Engineer: The target is a SIP domain-containing protein from Citricoccus, possibly a single domain of it, and the binder is a 124-residue nanobody.

Target: MSGASHFLFVGDHRDVELIARILATLPDTSYGQVFIEVPSDQCIVPIAAPQGMTVHWLLNSPQDAPAAPGDRALQALNAWAVEWMADHLTGHDLPYLMWVGCHGNLGVSERCRDLSAVNGELHLHHPHFH

Starting binder: QVQLQQSGGGLVQAGGSLRLSCAASGRTDDVFVAGWFRQAPGKEREFVGGILLYFGYTTYADSVRGRFTISRDDAKATVYLQMNSLKPEDTAVYYCATSSRVDLSTSEEDYEIWGQGTQVTVSS

Predicted complex (target, then binder):
Amino acid sequence: MSGASHFLFVGDHRDVELIARILATLPDTSYGQVFIEVPSDQCIVPIAAPQGMTVHWLLNSPQDAPAAPGDRALQALNAWAVEWMADHLTGHDLPYLMWVGCHGNLGVSERCRDLSAVNGELHLHHPHFH
Amino acid sequence: QVQLQQSGGGLVQAGGSLRLSCAASGRTDDVFVAGWFRQAPGKEREFVGGILLYFGYTTYADSVRGRFTISRDDAKATVYLQMNSLKPEDTAVYYCATSSRVDLSTSEEDYEIWGQGTQVTVSS
């Protein structure tokens, strides 16, 4: 794969190690966003990534249920989709490469399913559908 | 270390279909790309197609585009090559290969681990 590609990563604290490994292997021309939800700022770690990739750490609210992380990640996914995909959700040839973790969060899984159902050309991988 | 086991080859009539499998074992969490190559008798090994495993992005050589499809089964750590509308010129030994870089290369030297090869013979 040559040329620049737009990547999106969405995960929680359990996904950090895998996301970091993938980021370390990306071409230097890669750009995009990484959203990682963590239960505290003590979980924030340095992540090596191409210069065009921006890492956003999302802290849980005290009101969040700790057994079902991913609600902040879902909010970030929704906001990202509004910014980058709103005009393209029904189109073909979307230029995004997306990986979405957050195992066990039903809202995240439903959102990934909805995005994939609206656009069959979307390159989105969510390994833990329900 | 990753090991690749191929299956699914054989003899098929022109116009037929065949599905090749490439099952990975060992430590597969660093495998980010899978590619398919083929080598016909007396010819150089050539790229057929490949997949970015964590994104599902696929690409194909022009000679097979629209006829061959790559897919994966993450639970089985297996990559498939579905070959439709087969022609006698598709006769070759097919190889799967993997890479630990997120870069879909068509050059065989960029692939680190190789399967044993699967014979596909398409009769006219």
């Amino acid at each position: 794969m040559s040329g620049a590609s737009h990547f999106l990563f969405v995960g929680d604290h359990r996904d950090v190690e895998l996301i970091a490994r993938i980021l370390a292997t990306l071409p230097d021309t890669s750009y995009g966003q990484v959203f990682i939800e963590v239960p505290s700022d003590q979980c924030i770690v340095p992540i090596a990534a191409p210069q065009g990739m921006t890492v956003h750490w999302l802290l849980n609210s005290p009101q969040d249920a700790p057994a079902a992380p991913g609600d902040r990640a879902l909010q970030a996914l929704n906001a990202w989709a509004v910014e980058w995909m709103a005009d393209h959700l029904t189109g073909h040839d979307l230029p995004y490469l997306m990986w979405v973790g957050c195992h066990g969060n039903l809202g995240v899984s439903e959102r990934c399913r909805d995005l994939s159902a609206v656009n069959g050309e979307l390159h989105l991988h969510h390994p833990h559908f329900h | 270390q990753v090991q690749l086991q191929q299956s699914g080859g054989g003899l098929v009539q022109a116009g037929g279909s065949l599905r090749l499998s490439c099952a990975a074992s060992g430590r597969t969490d660093d495998v980010f790309v899978a590619g398919w190559f083929r080598q016909a008798p007396g010819k150089e090994r050539e790229f057929v197609g490949g997949i970015l495993l964590y994104f599902g992005y696929t690409t194909y050589a022009d000679s097979v585009r629209g006829r061959f499809t790559i897919s994966r089964d993450d639970a089985k750590a297996t990559v498939y090559l579905q070959m439709n509308s087969l022609k006698p010129e598709d006769t070759a030994v097919y190889y799967c290969a993997t890479s630990s870089r997120v870069d879909l290369s068509t050059s065989e030297e960029d692939y680190e681990i190789w399967g044993q090869g699967t014979q596909v013979t398409v009769s006219s």

How does it sit?

Analyst: Every structure and outcome here comes from prediction, with nothing measured at the bench. Numbering is sequential along each chain, not an antibody scheme.

The binder's CDR2 covers a hydrophobic patch, with Y54 against target L18, I22 and W99, and F55 against target F7, F9, I22, L97, M98 and W99. In CDR1, D29 and D30 form salt bridges with target R21, while F32 rests on the target helix at I22 and T25. CDR3 hydrogen-bonds to target T25 and M1, and the binder's framework R72 to target H125.

Engineer: The first round is Y54R/Y57G. Besides Y54's hydrophobic contacts, that affects Y57, which lies against target L97 and H123. What happens?

Analyst: The pair is predicted to be severely damaging, leaving no reliable pose. Putting a charge on a greasy patch and removing a neighboring side chain could each be costly. The starting design remains the parent, the best so far, on which each round builds.

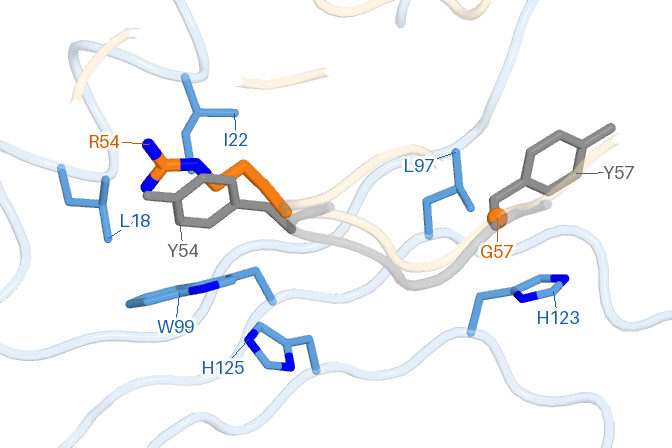
Y54R/Y57G overlaid on the parent's pose near target L18, I22, L97 and W99, with old side chains gray, new ones orange and target residues blue. In every panel, a dashed line is a polar contact in that particular model; a bond that most other predictions lack is treated as absent in the text.

Engineer: What about E108P, at a CDR3 position with no consistent target contact?

Analyst: It is predicted to be tolerated, without gain, so the parent stays. Proline makes no steady contact either, and the loss of binder L104's backbone hydrogen bond to target M1 seems to matter little.

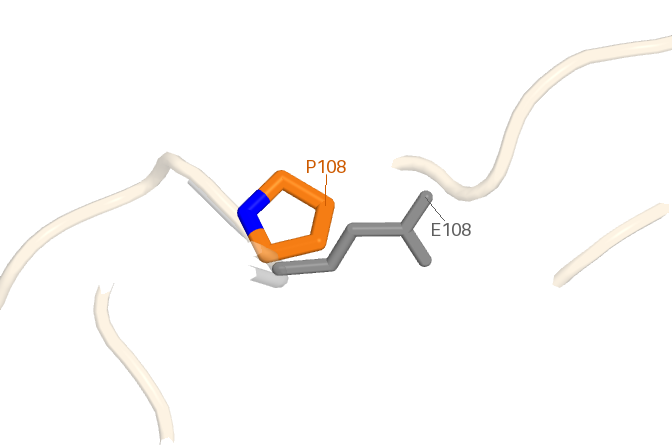
E108P, with no target residue close enough to draw.

Engineer: Next is V102I/D103Y. V102 has a backbone-to-backbone hydrogen bond with target T25 and touches T25 and L26; D103 bonds to the backbone of target M1.

Analyst: Severe damage is predicted, and the model finds no convincing placement. Extra bulk may disturb how CDR3 meets the target, though either substitution could be responsible.

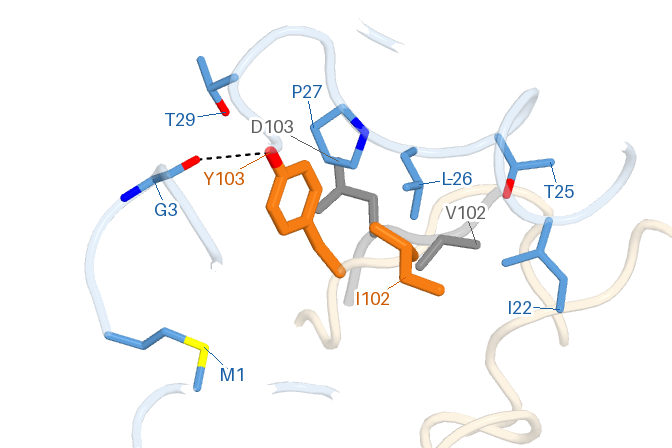
V102I/D103Y near target M1, T25, L26 and P27.

Engineer: And S100L/V102S? S100 only grazes target T25, while V102 makes the contacts just described.

Analyst: This pair is predicted to be advantageous and becomes the parent. S102 keeps the backbone bond and adds another hydrogen bond to target T25, a plausible benefit of a small hydroxyl side chain. L100 still only grazes T25, and binder Y57 now reaches target M1. The two substitutions' shares can't be separated.

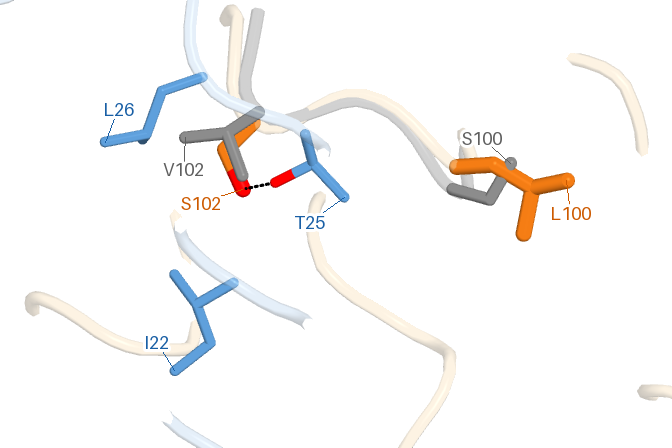
S100L/V102S beside target I22, T25 and L26.

Engineer: Y57 now lies against target M1, L97 and H123. How does Y57F fare?

Analyst: The prediction is that it is damaging. Phenylalanine touches the same residues, so the contacts don't explain it. Perhaps this spot prefers the polar tip that the hydroxyl supplies.

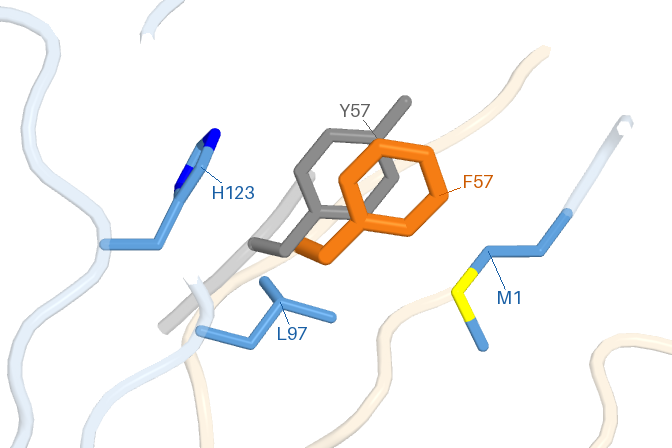
Y57F beside target M1, L97 and H123.

Engineer: Then Y57D, replacing the same tyrosine?

Analyst: That is predicted to be severely damaging, with no dependable pose. Aspartate is probably too short to cover target L97, and it would bring a negative charge close to that hydrophobic side chain.

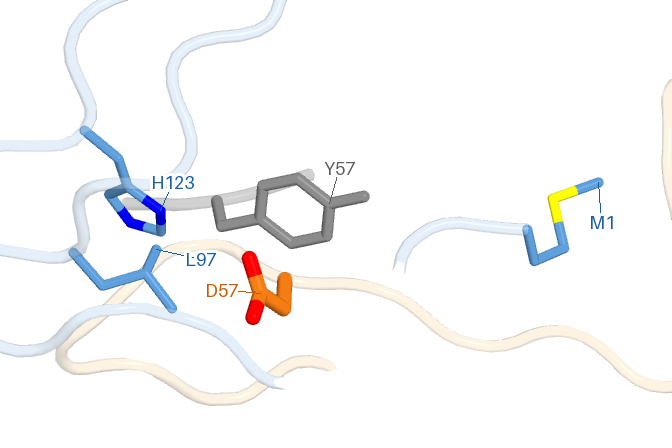
Y57D near target M1, L97 and H123.

Engineer: Consider D29W/S102D. In this parent D29 has a backbone hydrogen bond with target R21, and S102 bonds to target T25.

Analyst: Here too the substitutions are predicted to be severely damaging, and no trustworthy pose emerges. A carboxylate may fit poorly in serine's place, or tryptophan may disrupt CDR1.

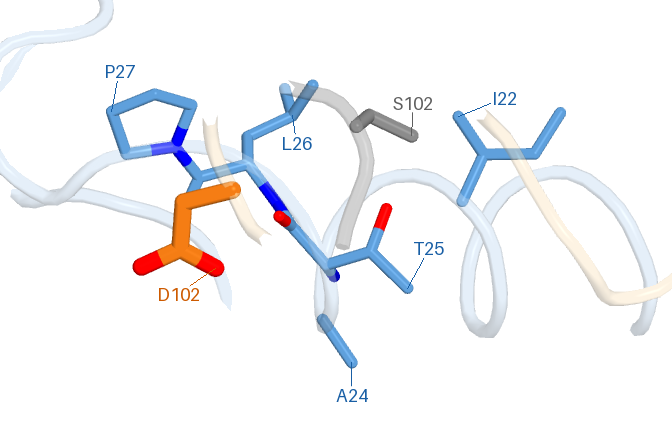
S102D overlaid on the parent's pose near target T25, L26 and P27.

Engineer: What does Y57K do to the tyrosine's site against target M1, L97 and H123?

Analyst: Lysine is predicted to be advantageous and joins the parent. It keeps L97 and H123, although both it and binder L52 lose target M1. Its long carbon chain likely supplies packing while the amine stays near water. A long side chain with a polar end would also account for tyrosine beating phenylalanine and aspartate.

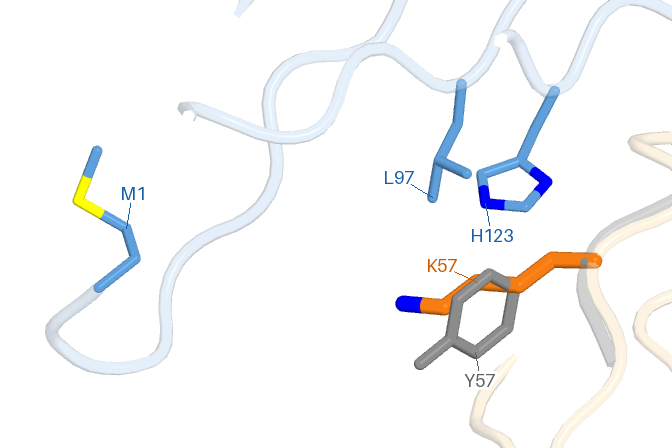
Y57K beside target M1, L97 and H123.

Engineer: Now G56R/R101Y. G56 brushes target H123, and R101 lightly touches target T25, L26 and P27.

Analyst: Together they are predicted to be strongly damaging. R56 gains a backbone hydrogen bond with target H123 and leans on H125, but binder R72 loses its bond to H125, and Y101 brushes only T25. The new contacts evidently don't offset the cost, whichever substitution causes it.

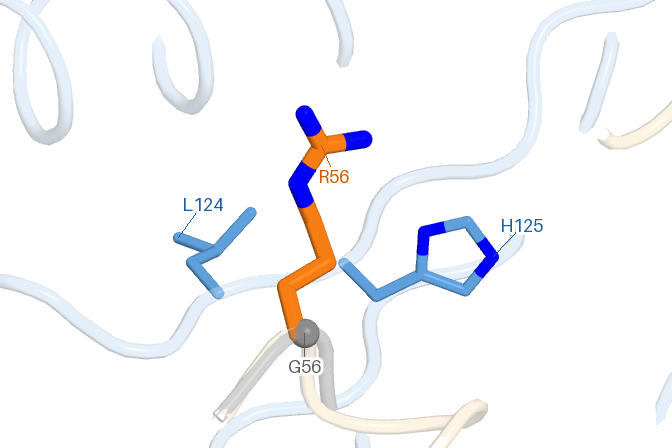
G56R beside target L124 and H125.

Engineer: How about Y54H/R101I? Y54 covers target L18, I22 and W99, and R101 has those same light contacts.

Analyst: The predicted effect is strongly damaging. H54 keeps target L18 and I22 but loses W99, while I101 only skims target T25. A smaller, more polar ring probably covers the patch less well, although losing the arginine may contribute.

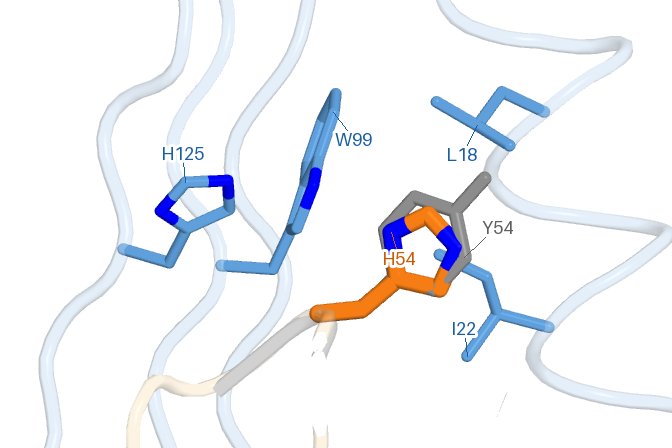
Y54H near target L18, I22 and W99.

Engineer: And R101E alone, reversing the charge beside target T25, L26 and P27?

Analyst: It is predicted to be damaging, with only a faint T25 contact left. Target D28 is nearby, so a positive side chain may suit this area better than a negative one, though no salt bridge appears.

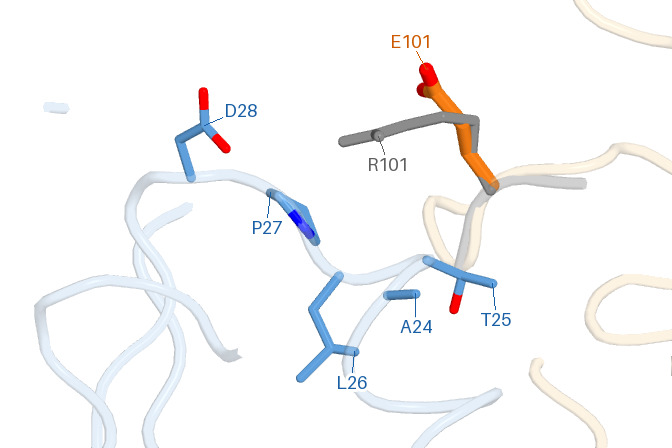
R101E near target T25, L26, P27 and D28.

Engineer: R101T/S102F changes that arginine together with the serine bonded to target T25. What follows?

Analyst: This combination is also predicted to be damaging. T101 has no steady contact. F102 spreads over target F7, T25, L26 and P27 but loses both hydrogen bonds. Broader packing may be a poor trade for them, though the arginine's removal clouds that reading.

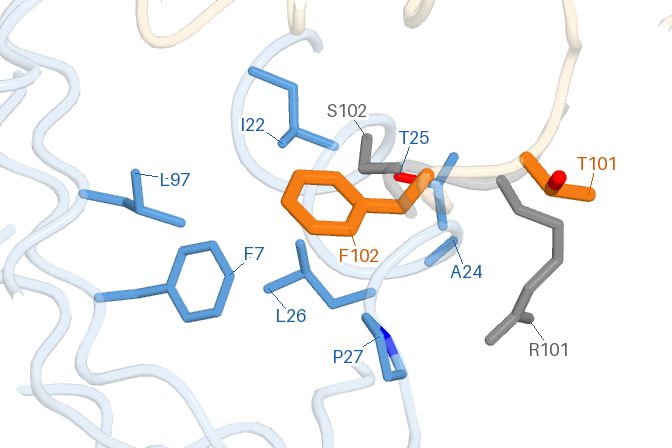
R101T/S102F near target F7, T25, L26 and P27.

Engineer: What of G56N, at the glycine that brushes target H123?

Analyst: Asparagine is predicted to be advantageous and is carried forward. It rests against target L124 and hydrogen-bonds to its backbone, while binder R72 gives up its bond to target H125. The compact amide seems well sized to secure this loop.

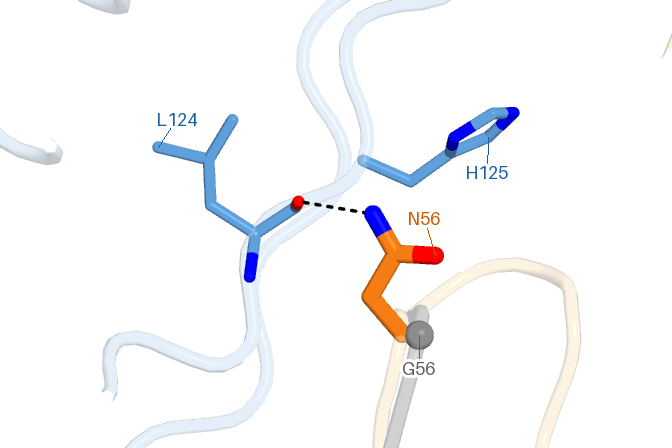
G56N beside target L124 and H125.

Engineer: Next comes Y54L/K57R. Y54 still covers target L18, I22 and W99, and K57 lies along target L97 and H123.

Analyst: Heavy damage is predicted. L54 retains only I22 and R57 only H123, and binder F55 loses target I22 and L26. Binder R72 regains target H125, but thinner hydrophobic packing across CDR2 probably outweighs that. Neither substitution can be blamed alone.

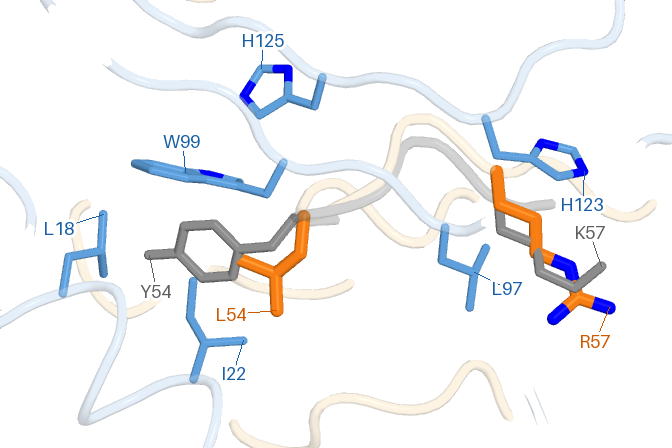
Y54L/K57R near target L18, I22, L97, W99 and H123.

Engineer: In this parent D103 rests on target P27. What about D103Q?

Analyst: The swap is predicted to be tolerated, with no real change, and isn't kept. Glutamine touches P27 too, suggesting that the charge is dispensable. Binder R27 no longer sits near the like-charged target R21, to no evident benefit.

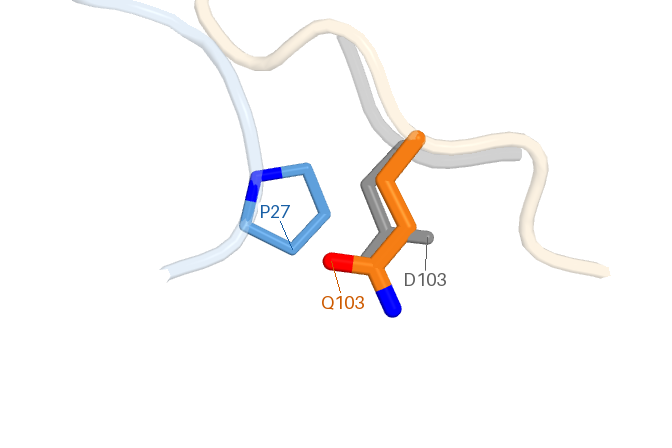
D103Q beside target P27.

Engineer: And Y54V by itself, at the tyrosine on target L18, I22 and W99?

Analyst: Valine is predicted to be damaging. It reaches only I22; binder F55 loses I22, and N56 loses target L124. Gains elsewhere, including binder F32 against target L18, don't compensate. The large ring likely both covers the patch and positions its CDR2 neighbors.

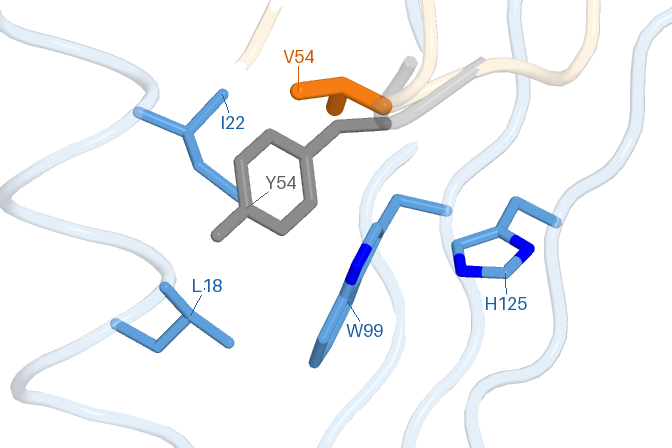
Y54V near target L18, I22 and W99.

Engineer: What happens with L100S/E108P? L100 grazes target T25, and E108 has no steady contact.

Analyst: The pair is predicted to be damaging. Both positions make much the same contacts as before, and binder D29 even regains its salt bridge with target R21, so the contacts offer no explanation. E108P was tolerated in an earlier parent, which hints that leucine helps, perhaps by shaping CDR3.

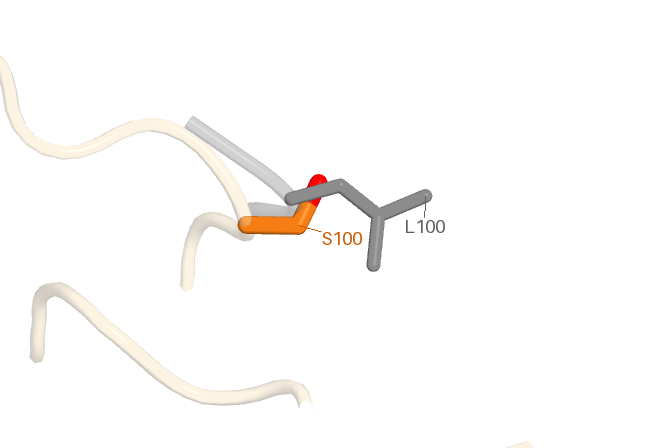
L100S, with no target residue near enough to show.

Engineer: Then S99L/D103Q? The binder's S99 has no consistent contact, and D103 rests on target P27.

Analyst: These are predicted to be tolerated, leaving the parent as it is. L99 makes no steady contact and Q103 keeps P27, which probably explains the lack of change. Binder D74 gains a hydrogen bond to target H125 without apparent benefit.

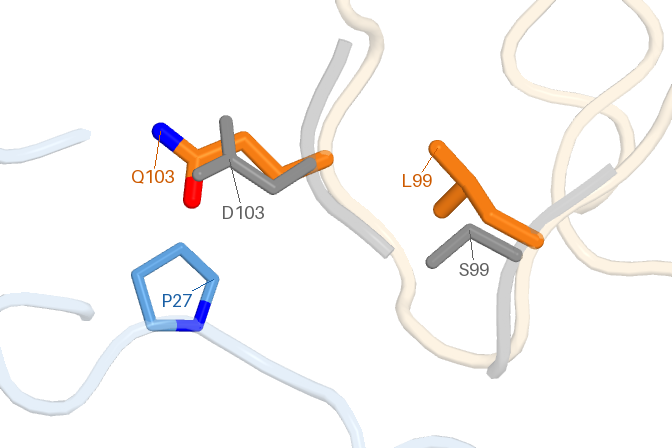
S99L/D103Q near target P27.

Engineer: Which design is best overall?

Analyst: The one carrying G56N/Y57K/S100L/V102S. Its modelled interface is confident, and its predicted binding is far better than the starting design's.

Final binder: QVQLQQSGGGLVQAGGSLRLSCAASGRTDDVFVAGWFRQAPGKEREFVGGILLYFNKTTYADSVRGRFTISRDDAKATVYLQMNSLKPEDTAVYYCATSLRSDLSTSEEDYEIWGQGTQVTVSS

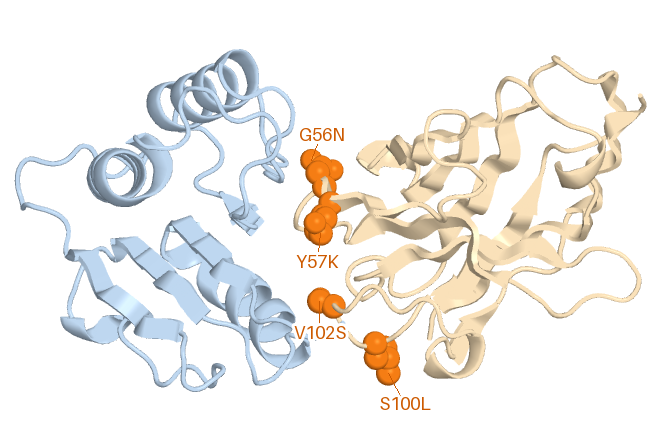
The final complex, with the target pale blue, the binder pale orange and side chains that differ from the start as orange spheres.

Engineer: So what does this target want from a binder?

Analyst: The predictions favor an aromatic core. Binder Y54 spans target L18, I22 and W99, while F55, never substituted here, covers the adjoining patch around target F7, F9 and L97. Binder F32 adds packing on the helix.

Around that core, they favor a compact amide at binder position 56 to bond with the backbone of target L124, and lysine at 57 along target L97 and H123. In CDR3, they favor serine at 102, hydrogen-bonded to target T25, alongside R101 and probably L100. Binder positions 99, 103 and 108 accept some change, and the final design does without the starting salt bridges to target R21.

They disfavor shrinking Y54, placing phenylalanine or aspartate at 57, and making 101 acidic. Bulkier or acidic residues at 102 also look risky, although those appear only alongside other substitutions.